# Minibinder edits against a zinc finger CGNR domain-containing protein

The target is a zinc finger CGNR domain-containing protein from Micrococcales.

Target sequence: MADVSSNEVLLLDLLNSTPVVGEKIVDALSDDATAAAWTSERGGTGTPHEVALVREVRELLQGVVRGDAEPQSLAPFLRDVTQVPTISSGTLQWQLQAPDDSLLAARAVIAWSELEQTRPGRLRSCGNPDCRLFLIDRSHGNRAQWCSMAVCGNRMKARRHYDRKREATGVTPTAST

Starting binder: HHNHPNDTPAERRRRERERLKRRIAYLAARLERRARRLGSPELFATLEYAQFLAEKYGMEYHLLRAIMDYLEEVLARN

The predicted pose of the binder on its target:
């Protein structure tokens, strides 16, 4: 049974919080009230300090997955973070301990590290250069299922069709108004 | 649009997101008809991408608004 962990869901939601819509990058966390709600709905505190940490770790995680930032840059988000075993509801559970405002950022970094160790190559940025989305390939055949490569593939095919049409007509491109 | 004065903030956010989703569905249907009439692979790809984003970000008010605005712009251009 290949259940997606809540930490992996958090990581992917965070990595994908700056999609391109049209020709603009849209940041799901740009508005402070919306960002506070975003973190609260995911088990965070919703404070301005937490939101700042979450925005910062997002930028670094995106860079690390793209190969634009060093993984060591994530280390400060693990400061004062421990895991402790507990018995809760009759079963052994591992609890992440972190300062309250740091917990979400720490969960995201740990999810990234665990994914890279256990399933190397499964976390990737989308291959379409106009797309800023990331995917975790959970399929047995190492196929992306959700930031659909078929969807981005169709965008690339449509772009090539448009470019071929301009070349075939020999018209110098003009600015669209 | 009428507010529900005793809603929690979360209930208001949910209601506004559902309103945006309905508007996006309407615009998507219009774009689909336009793409079919024009035979435009670019418009079909745009439609598929917008619908993918709307489903994926259905909990994100500002992303839903951005998708709605984008669909309106595409329809105006085509």
């Amino acid at each position: 049974m290949a259940d997606v962990s809540s930490n992996e869901v958090l990581l992917l939601d965070l990595l994908n919080s700056t999609p391109v819509v049209g020709e603009k990058i849209v940041d799901a966390l740009s508005d402070d009230a919306t960002a506070a709600a975003w973190t609260s709905e995911r088990g965070g505190t919703g404070t301005p300090h937490e939101v700042a940490l979450v925005r910062e770790v997002r930028e670094l995680l995106q860079g690390v997955v793209r190969g634009d930032a060093e993984p060591q840059s994530l280390a400060p988000f693990l400061r004062d973070v421990t895991q402790v075993p507990t018995i809760s509801s009759g079963t052994l559970q591992w609890q992440l301990q972190a300062p309250d405002d740091s917990l979400l950022a720490a969960r995201a970094v740990i999810a990234w590290s665990e994914l890279e160790q256990t399933r190397p190559g499964r976390l990737r940025s989308c291959g379409n250069p106009d797309c800023r989305l990331f995917l975790i390939d959970r399929s047995h055949g190492n196929r992306a299922q959700w930031c659909s490569m078929a969807v981005c593939g169709n965008r690339m095919k449509a772009r090539r069709h448009y470019d071929r049409k301009r070349e075939a007509t020999g018209v110098t491109p003009t600015a669209s108004t | 649009h009428h507010n529900h004065p005793n809603d929690t903030p979360a209930e208001r956010r949910r209601r506004e997101r559902e309103r945006l989703k309905r508007r996006i569905a309407y615009l998507a249907a219009r774009l689909e008809r336009r793409a079919r009439r024009l035979g435009s692979p670019e418009l079909f790809a745009t439609l598929e991408y917008a619908q993918f984003l709307a489903e994926k970000y259905g909990m994100e008010y500002h992303l839903l608004r951005a998708i709605m605005d984008y669909l309106e712009e595409v329809l105006a251009r085509n």

Every complex here is a computed model, and every binding outcome is a prediction rather than a measurement.

## Step 1: p.Glu60Trp

The edit under evaluation is p.Glu60Trp, and the result is a far looser predicted binder than the start, which remains the incumbent. The binder's loop residue Glu60 hydrogen-bonds to target Trp38 and forms a salt bridge with target Arg42. With tryptophan, the binder cannot be placed reliably, perhaps because a bulky, largely nonpolar ring suits this position poorly.

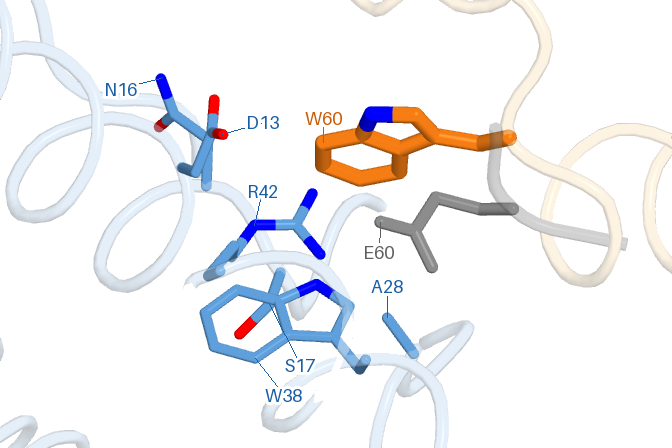
The p.Glu60Trp site, with the old side chain gray, the new one orange, and target residues including Trp38 and Arg42 blue. The close-ups each come from a single predicted structure, whose polar contacts are dashed; the discussion ignores those that don't recur across predictions.

## Step 2: p.Tyr49Gln

There is reason to expect that p.Tyr49Gln makes binding neither stronger nor weaker. On binder helix 2, glutamine keeps tyrosine's contact with target Val151 and hydrogen-bonds to target Arg155 instead of the target's Val20 backbone. The trade appears even, and the incumbent stays.

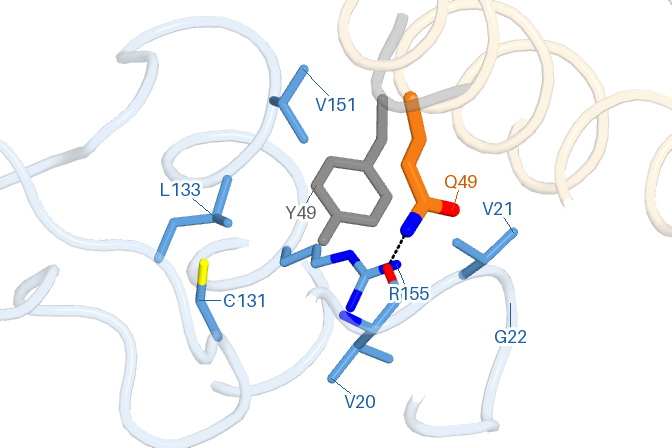
The p.Tyr49Gln site with target Val20, Val151 and Arg155.

## Step 3: p.Tyr57Arg and p.Glu60His

For p.Tyr57Arg with p.Glu60His, the predicted effect on binding is essentially null. Binder Arg57 gives up tyrosine's hold on target Asn16 and Pro19 and only grazes Val9 and Asp13. Binder His60 replaces glutamate's polar bonds with packing against target Ala28 and Trp38. A new salt bridge from binder Arg17 to target Glu41 may compensate. Neither edit is kept.

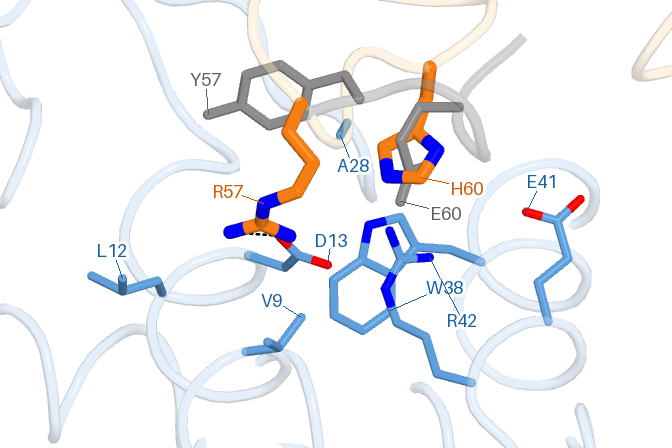
Edits p.Tyr57Arg and p.Glu60His with target Val9, Asp13, Ala28 and Trp38.

## Step 4: p.Glu42Lys

Next comes p.Glu42Lys, modelled to bind about as tightly as the incumbent. Binder Glu42 only brushes target Ala158 and Tyr162, and lysine finds no lasting partner, which may be why reversing the charge matters little. Glutamate stays.

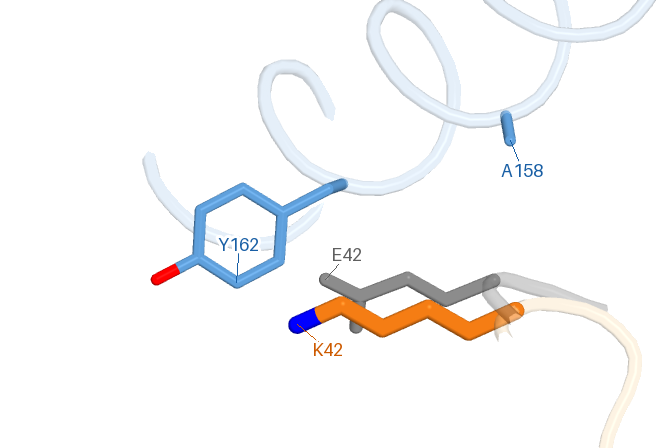
The p.Glu42Lys site with target Ala158 and Tyr162.

## Step 5: p.Tyr70Trp

The edit p.Tyr70Trp is expected to make binding stronger, and it enters the incumbent. On binder helix 3, both rings lie against Val21 and Gly22 in a target loop. The partners are unchanged, so the larger indole plausibly covers this nonpolar patch more fully.

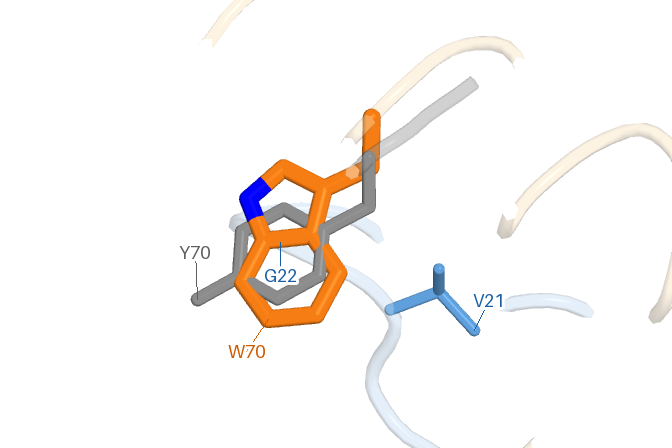
The p.Tyr70Trp site with target Val21 and Gly22.

## Step 6: p.Glu48Thr and p.Trp70Thr

The computed effect of p.Glu48Thr with p.Trp70Thr is strongly unfavorable, and both are dropped. Binder position 48 trades a hydrogen bond with target Asn154 for contact with Val151. Binder Thr70 reaches target Gly22 but no longer Val21, and binder Tyr57 loses its bond to the target's Asn16 backbone. Removing the large ring probably hurts, though neither edit is isolated.

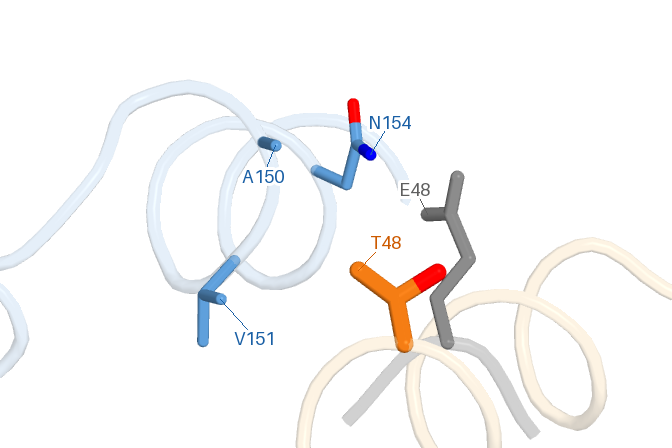
The p.Glu48Thr site with target Ala150, Val151 and Asn154.

## Step 7: p.Glu42Asn

Here the edit is p.Glu42Asn, giving a far looser predicted binder that is set aside. Binder position 42 loses its contact, in this incumbent, with target Ala175. The binder also shifts, parting its Tyr49 from the target's Val20 backbone and its Phe52 from target Leu133. Lysine was tolerated earlier without any steady partner, so local contacts do not explain the drop.

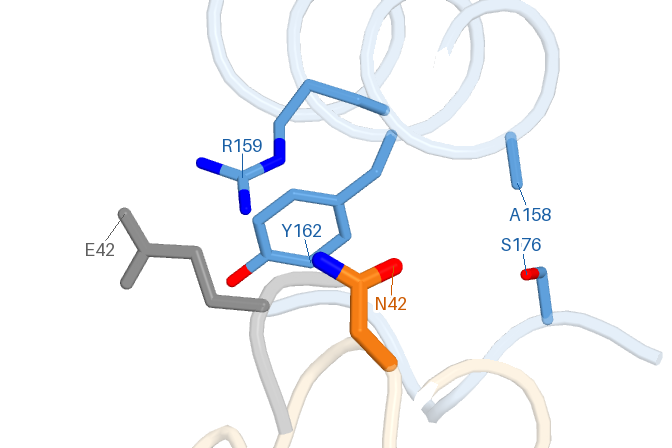
The p.Glu42Asn site with target Ala158, Arg159 and Tyr162, the old binder overlaid on the new pose.

## Step 8: p.Lys56Asn

The models suggest that p.Lys56Asn leaves binding about the same. Binder Lys56, on helix 2, rests against target Asn16 and Leu133, whereas asparagine holds neither. Those contacts seem dispensable, but the incumbent stands.

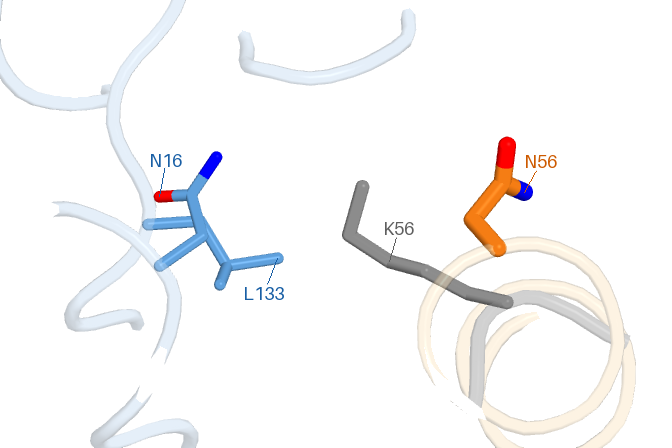
The p.Lys56Asn site with target Asn16 and Leu133.

## Step 9: p.His62Val and p.Leu63Val

For p.His62Val with p.Leu63Val, the predicted effect is favorable, and both are carried forward. On binder helix 3, position 62 moves from target Thr34 to Ala28, while position 63 keeps target Pro19 and Ala28 and releases Val26. Compact nonpolar side chains may sit better against these loops, although the credit cannot be divided.

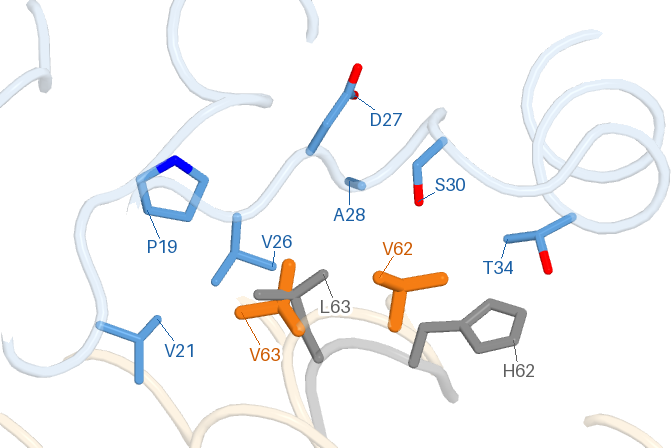
Edits p.His62Val and p.Leu63Val with target Pro19, Val26, Ala28 and Thr34.

## Step 10: p.Tyr49Gln and p.Glu60Asn

The pair evaluated is p.Tyr49Gln with p.Glu60Asn, yielding a tighter predicted binder and a new incumbent. Binder Gln49 again touches target Val151 and hydrogen-bonds to Arg155. Binder Asn60 exchanges glutamate's bonds to target Trp38 and Arg42 for a hydrogen bond to the Ala28 backbone. Glutamine alone was neutral, which hints that asparagine matters more, but that comparison used an earlier background.

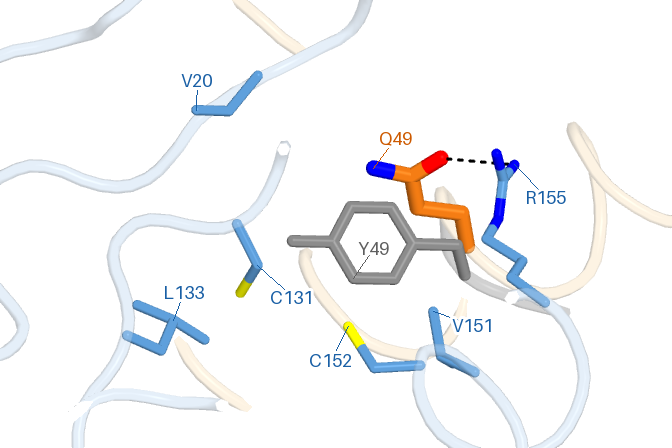
The p.Tyr49Gln site with target Val20, Val151 and Arg155.

## Step 11: p.Leu53Phe and p.Tyr57Leu

There is reason to expect that p.Leu53Phe with p.Tyr57Leu weakens binding, so neither is kept. On binder helix 2, Phe53 extends its contact from target Val21 to Val20 and Val151. Binder Leu57 still meets target Pro19 but cannot hydrogen-bond to the Asn16 backbone, a loss that may outweigh the added packing.

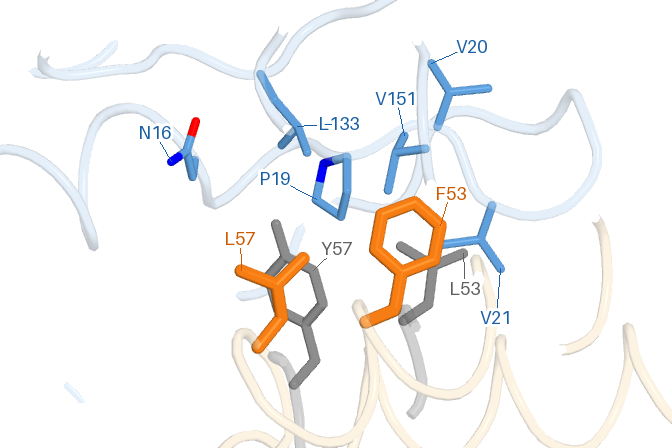
Edits p.Leu53Phe and p.Tyr57Leu with target Asn16, Pro19, Val20, Val21 and Val151.

## Step 12: p.Tyr57Arg and p.Trp70Phe

The computed effect of p.Tyr57Arg with p.Trp70Phe is roughly null, leaving the incumbent in place. Binder Arg57 leaves target Asn16 and Pro19 to touch Val9 and form a salt bridge with Asp13, while binder Phe70 still covers target Val21 and Gly22. Binder Arg13 and Arg17 also pair with target Glu41, so new charge pairs may offset the losses.

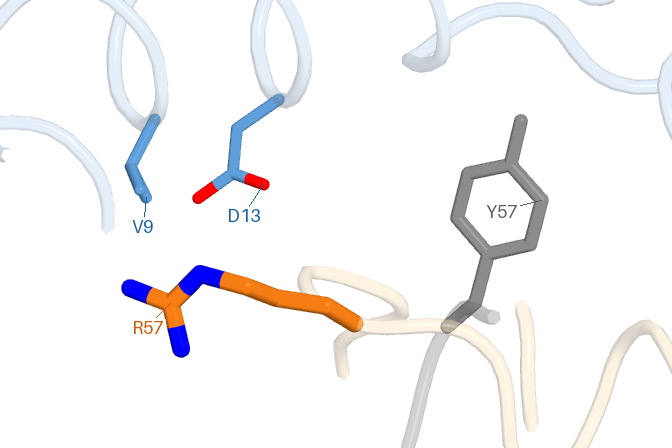
The p.Tyr57Arg site with target Val9 and Asp13, the old binder overlaid on the new pose.

## Step 13: p.Phe52Leu and p.Tyr57Met

This step tests p.Phe52Leu with p.Tyr57Met, and predicted binding is looser than the incumbent's. Binder Leu52 retains target Ser148 and Val151 but loses Leu133. Binder Met57 touches target Asn16 without the backbone hydrogen bond and loses Pro19. Either edit could be responsible, and both are dropped.

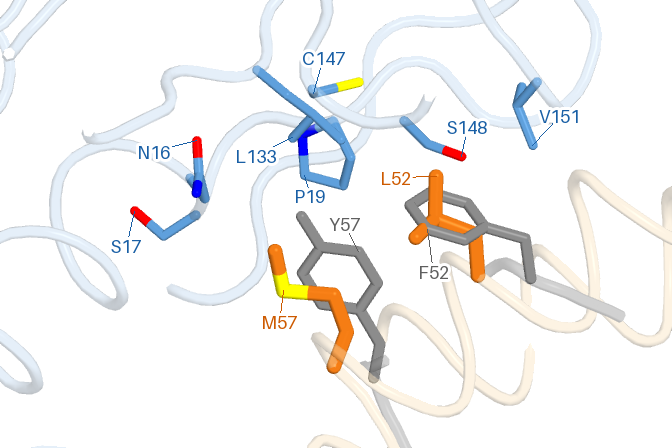
Edits p.Phe52Leu and p.Tyr57Met with target Asn16, Pro19, Leu133, Ser148 and Val151.

## Step 14: p.Asn3His and p.Tyr57His

Together, p.Asn3His and p.Tyr57His are expected to weaken binding and are not kept. Binder loop position 3 has no lasting target contact either way. Binder His57 keeps target Pro19 but seems too short to bond to the Asn16 backbone, making it the likelier cause.

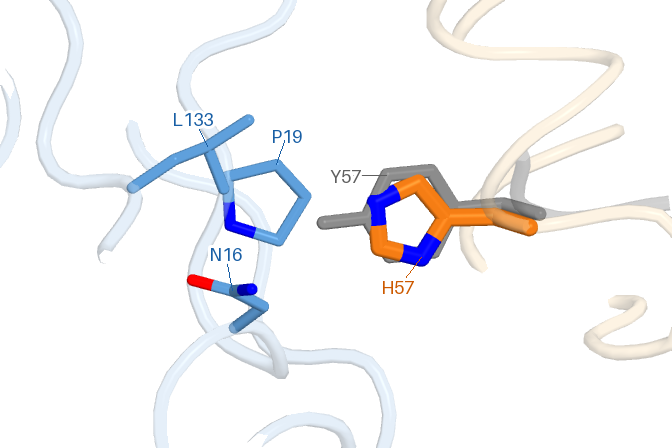
The p.Tyr57His site with target Asn16, Pro19 and Leu133.

## Step 15: p.Arg13Asp and p.Tyr61Ala

For p.Arg13Asp with p.Tyr61Ala, the modelled effect is about null. Binder Arg13, on helix 1, skims target Ala33 and Ala37, and binder Tyr61, on helix 3, skims target Thr34. Both replacements lose these apparently peripheral contacts, and the incumbent stays.

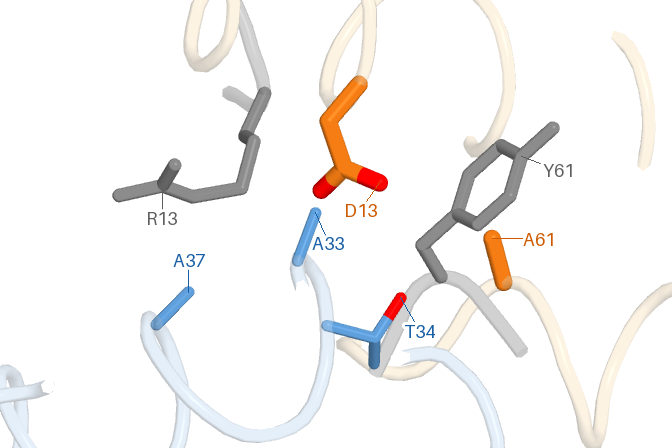
Edits p.Arg13Asp and p.Tyr61Ala with target Ala33, Thr34 and Ala37.

## Step 16: p.Tyr61Gln and p.Val63Tyr

Under evaluation are p.Tyr61Gln and p.Val63Tyr, which give a far looser predicted binder and are discarded. Binder Gln61 loses a faint contact with target Thr34. Binder Tyr63 adds packing against target Ser17 and Val26 and a hydrogen bond to the Ser17 backbone, but binder Asn60 loses its bond to target Ala28. Since position 61 tolerated alanine, bulk at 63 is the likelier problem.

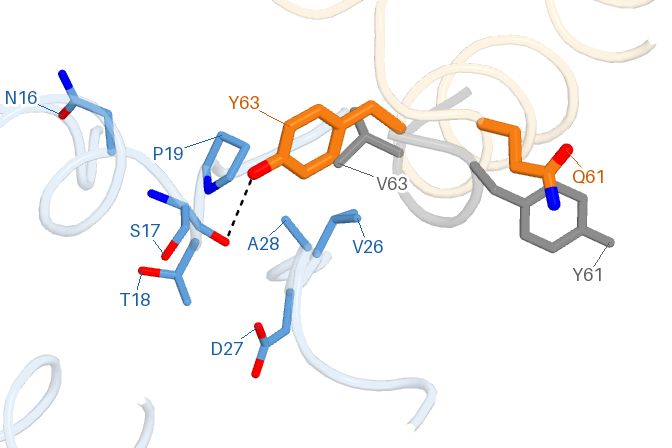
Edits p.Tyr61Gln and p.Val63Tyr with target Ser17, Pro19, Val26 and Ala28.

## Step 17: p.Glu48Met and p.Phe52Tyr

With p.Glu48Met and p.Phe52Tyr, binding is expected to be neither stronger nor weaker. Binder Met48 meets target Ala150 as glutamate does. Binder Tyr52 loses target Leu133 but keeps a ring against Ser148 and Val151, which may suffice. Neither edit is adopted.

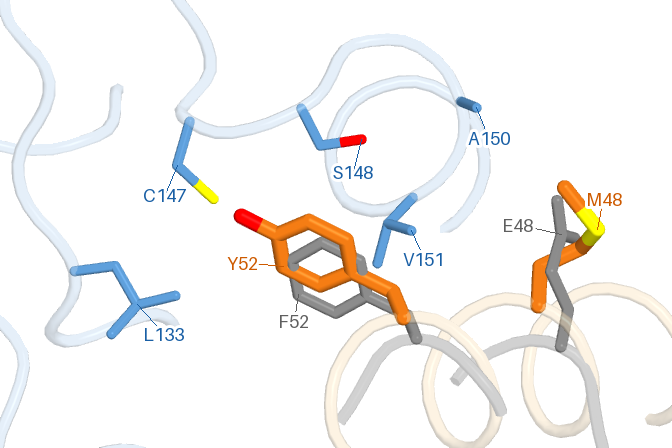
Edits p.Glu48Met and p.Phe52Tyr with target Leu133, Ser148, Ala150 and Val151.

## Step 18: p.Leu53Ile and p.Asn60Val

The predicted effect of p.Leu53Ile with p.Asn60Val is strongly unfavorable, and the incumbent stands. Binder position 53 moves from target Val21 to Pro19, and binder Val60 loses target Ala28 altogether. The binder settles differently, breaking the bond from its Tyr57 to the target's Asn16 backbone. Losing a polar anchor at 60 is a plausible cause, though isoleucine may contribute.

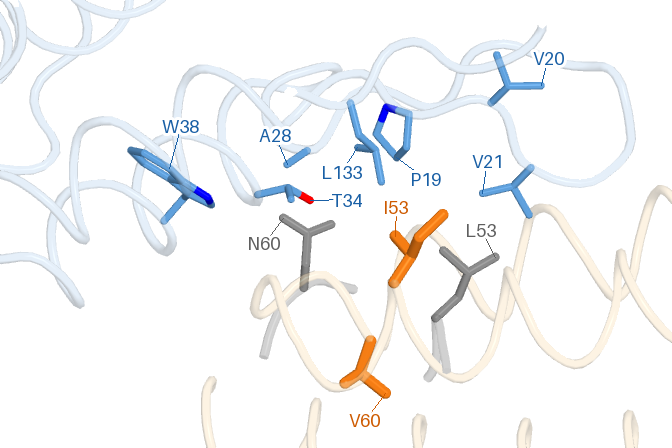
Edits p.Leu53Ile and p.Asn60Val with target Pro19, Val21 and Ala28.

## The final design and what the target favors

The best design is the incumbent from step 10, carrying p.Tyr49Gln, p.Glu60Asn, p.His62Val, p.Leu63Val and p.Tyr70Trp. It is predicted to bind far better than the start, with a confidently modelled interface.

Final binder: HHNHPNDTPAERRRRERERLKRRIAYLAARLERRARRLGSPELFATLEQAQFLAEKYGMNYVVLRAIMDWLEEVLARN

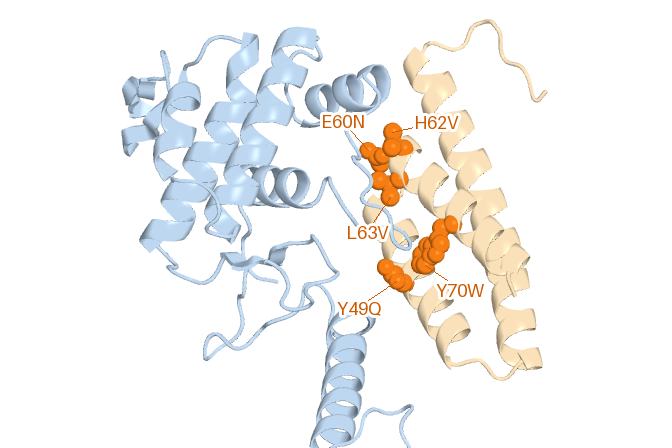
The final complex, with the target pale blue, the binder pale orange, and side chains that differ from the start as orange spheres.

On binder helix 3, the predictions favor a large aromatic at 70, preferably tryptophan, over target Val21 and Gly22. They also favor compact valines at 62 and 63, the first ending up against target Thr34 and the second against Pro19 and Ala28. Binder loop position 60 does best with a small polar side chain, with asparagine bonding to the target's Ala28 backbone.

On binder helix 2, they favor a long, polar-tipped residue at 57: tyrosine reaching the target's Asn16 backbone, or possibly arginine turned toward Asp13. An aromatic at 52 suits target Ser148 and Val151, leucine at 53 meets target Val21, and either glutamine or tyrosine serves at 49.

The predictions disfavor tryptophan at binder position 60 and asparagine at 42. On the less certain evidence of paired edits, they also argue against valine at 60, tyrosine at 63, threonine at 70, and leucine, methionine or histidine at 57.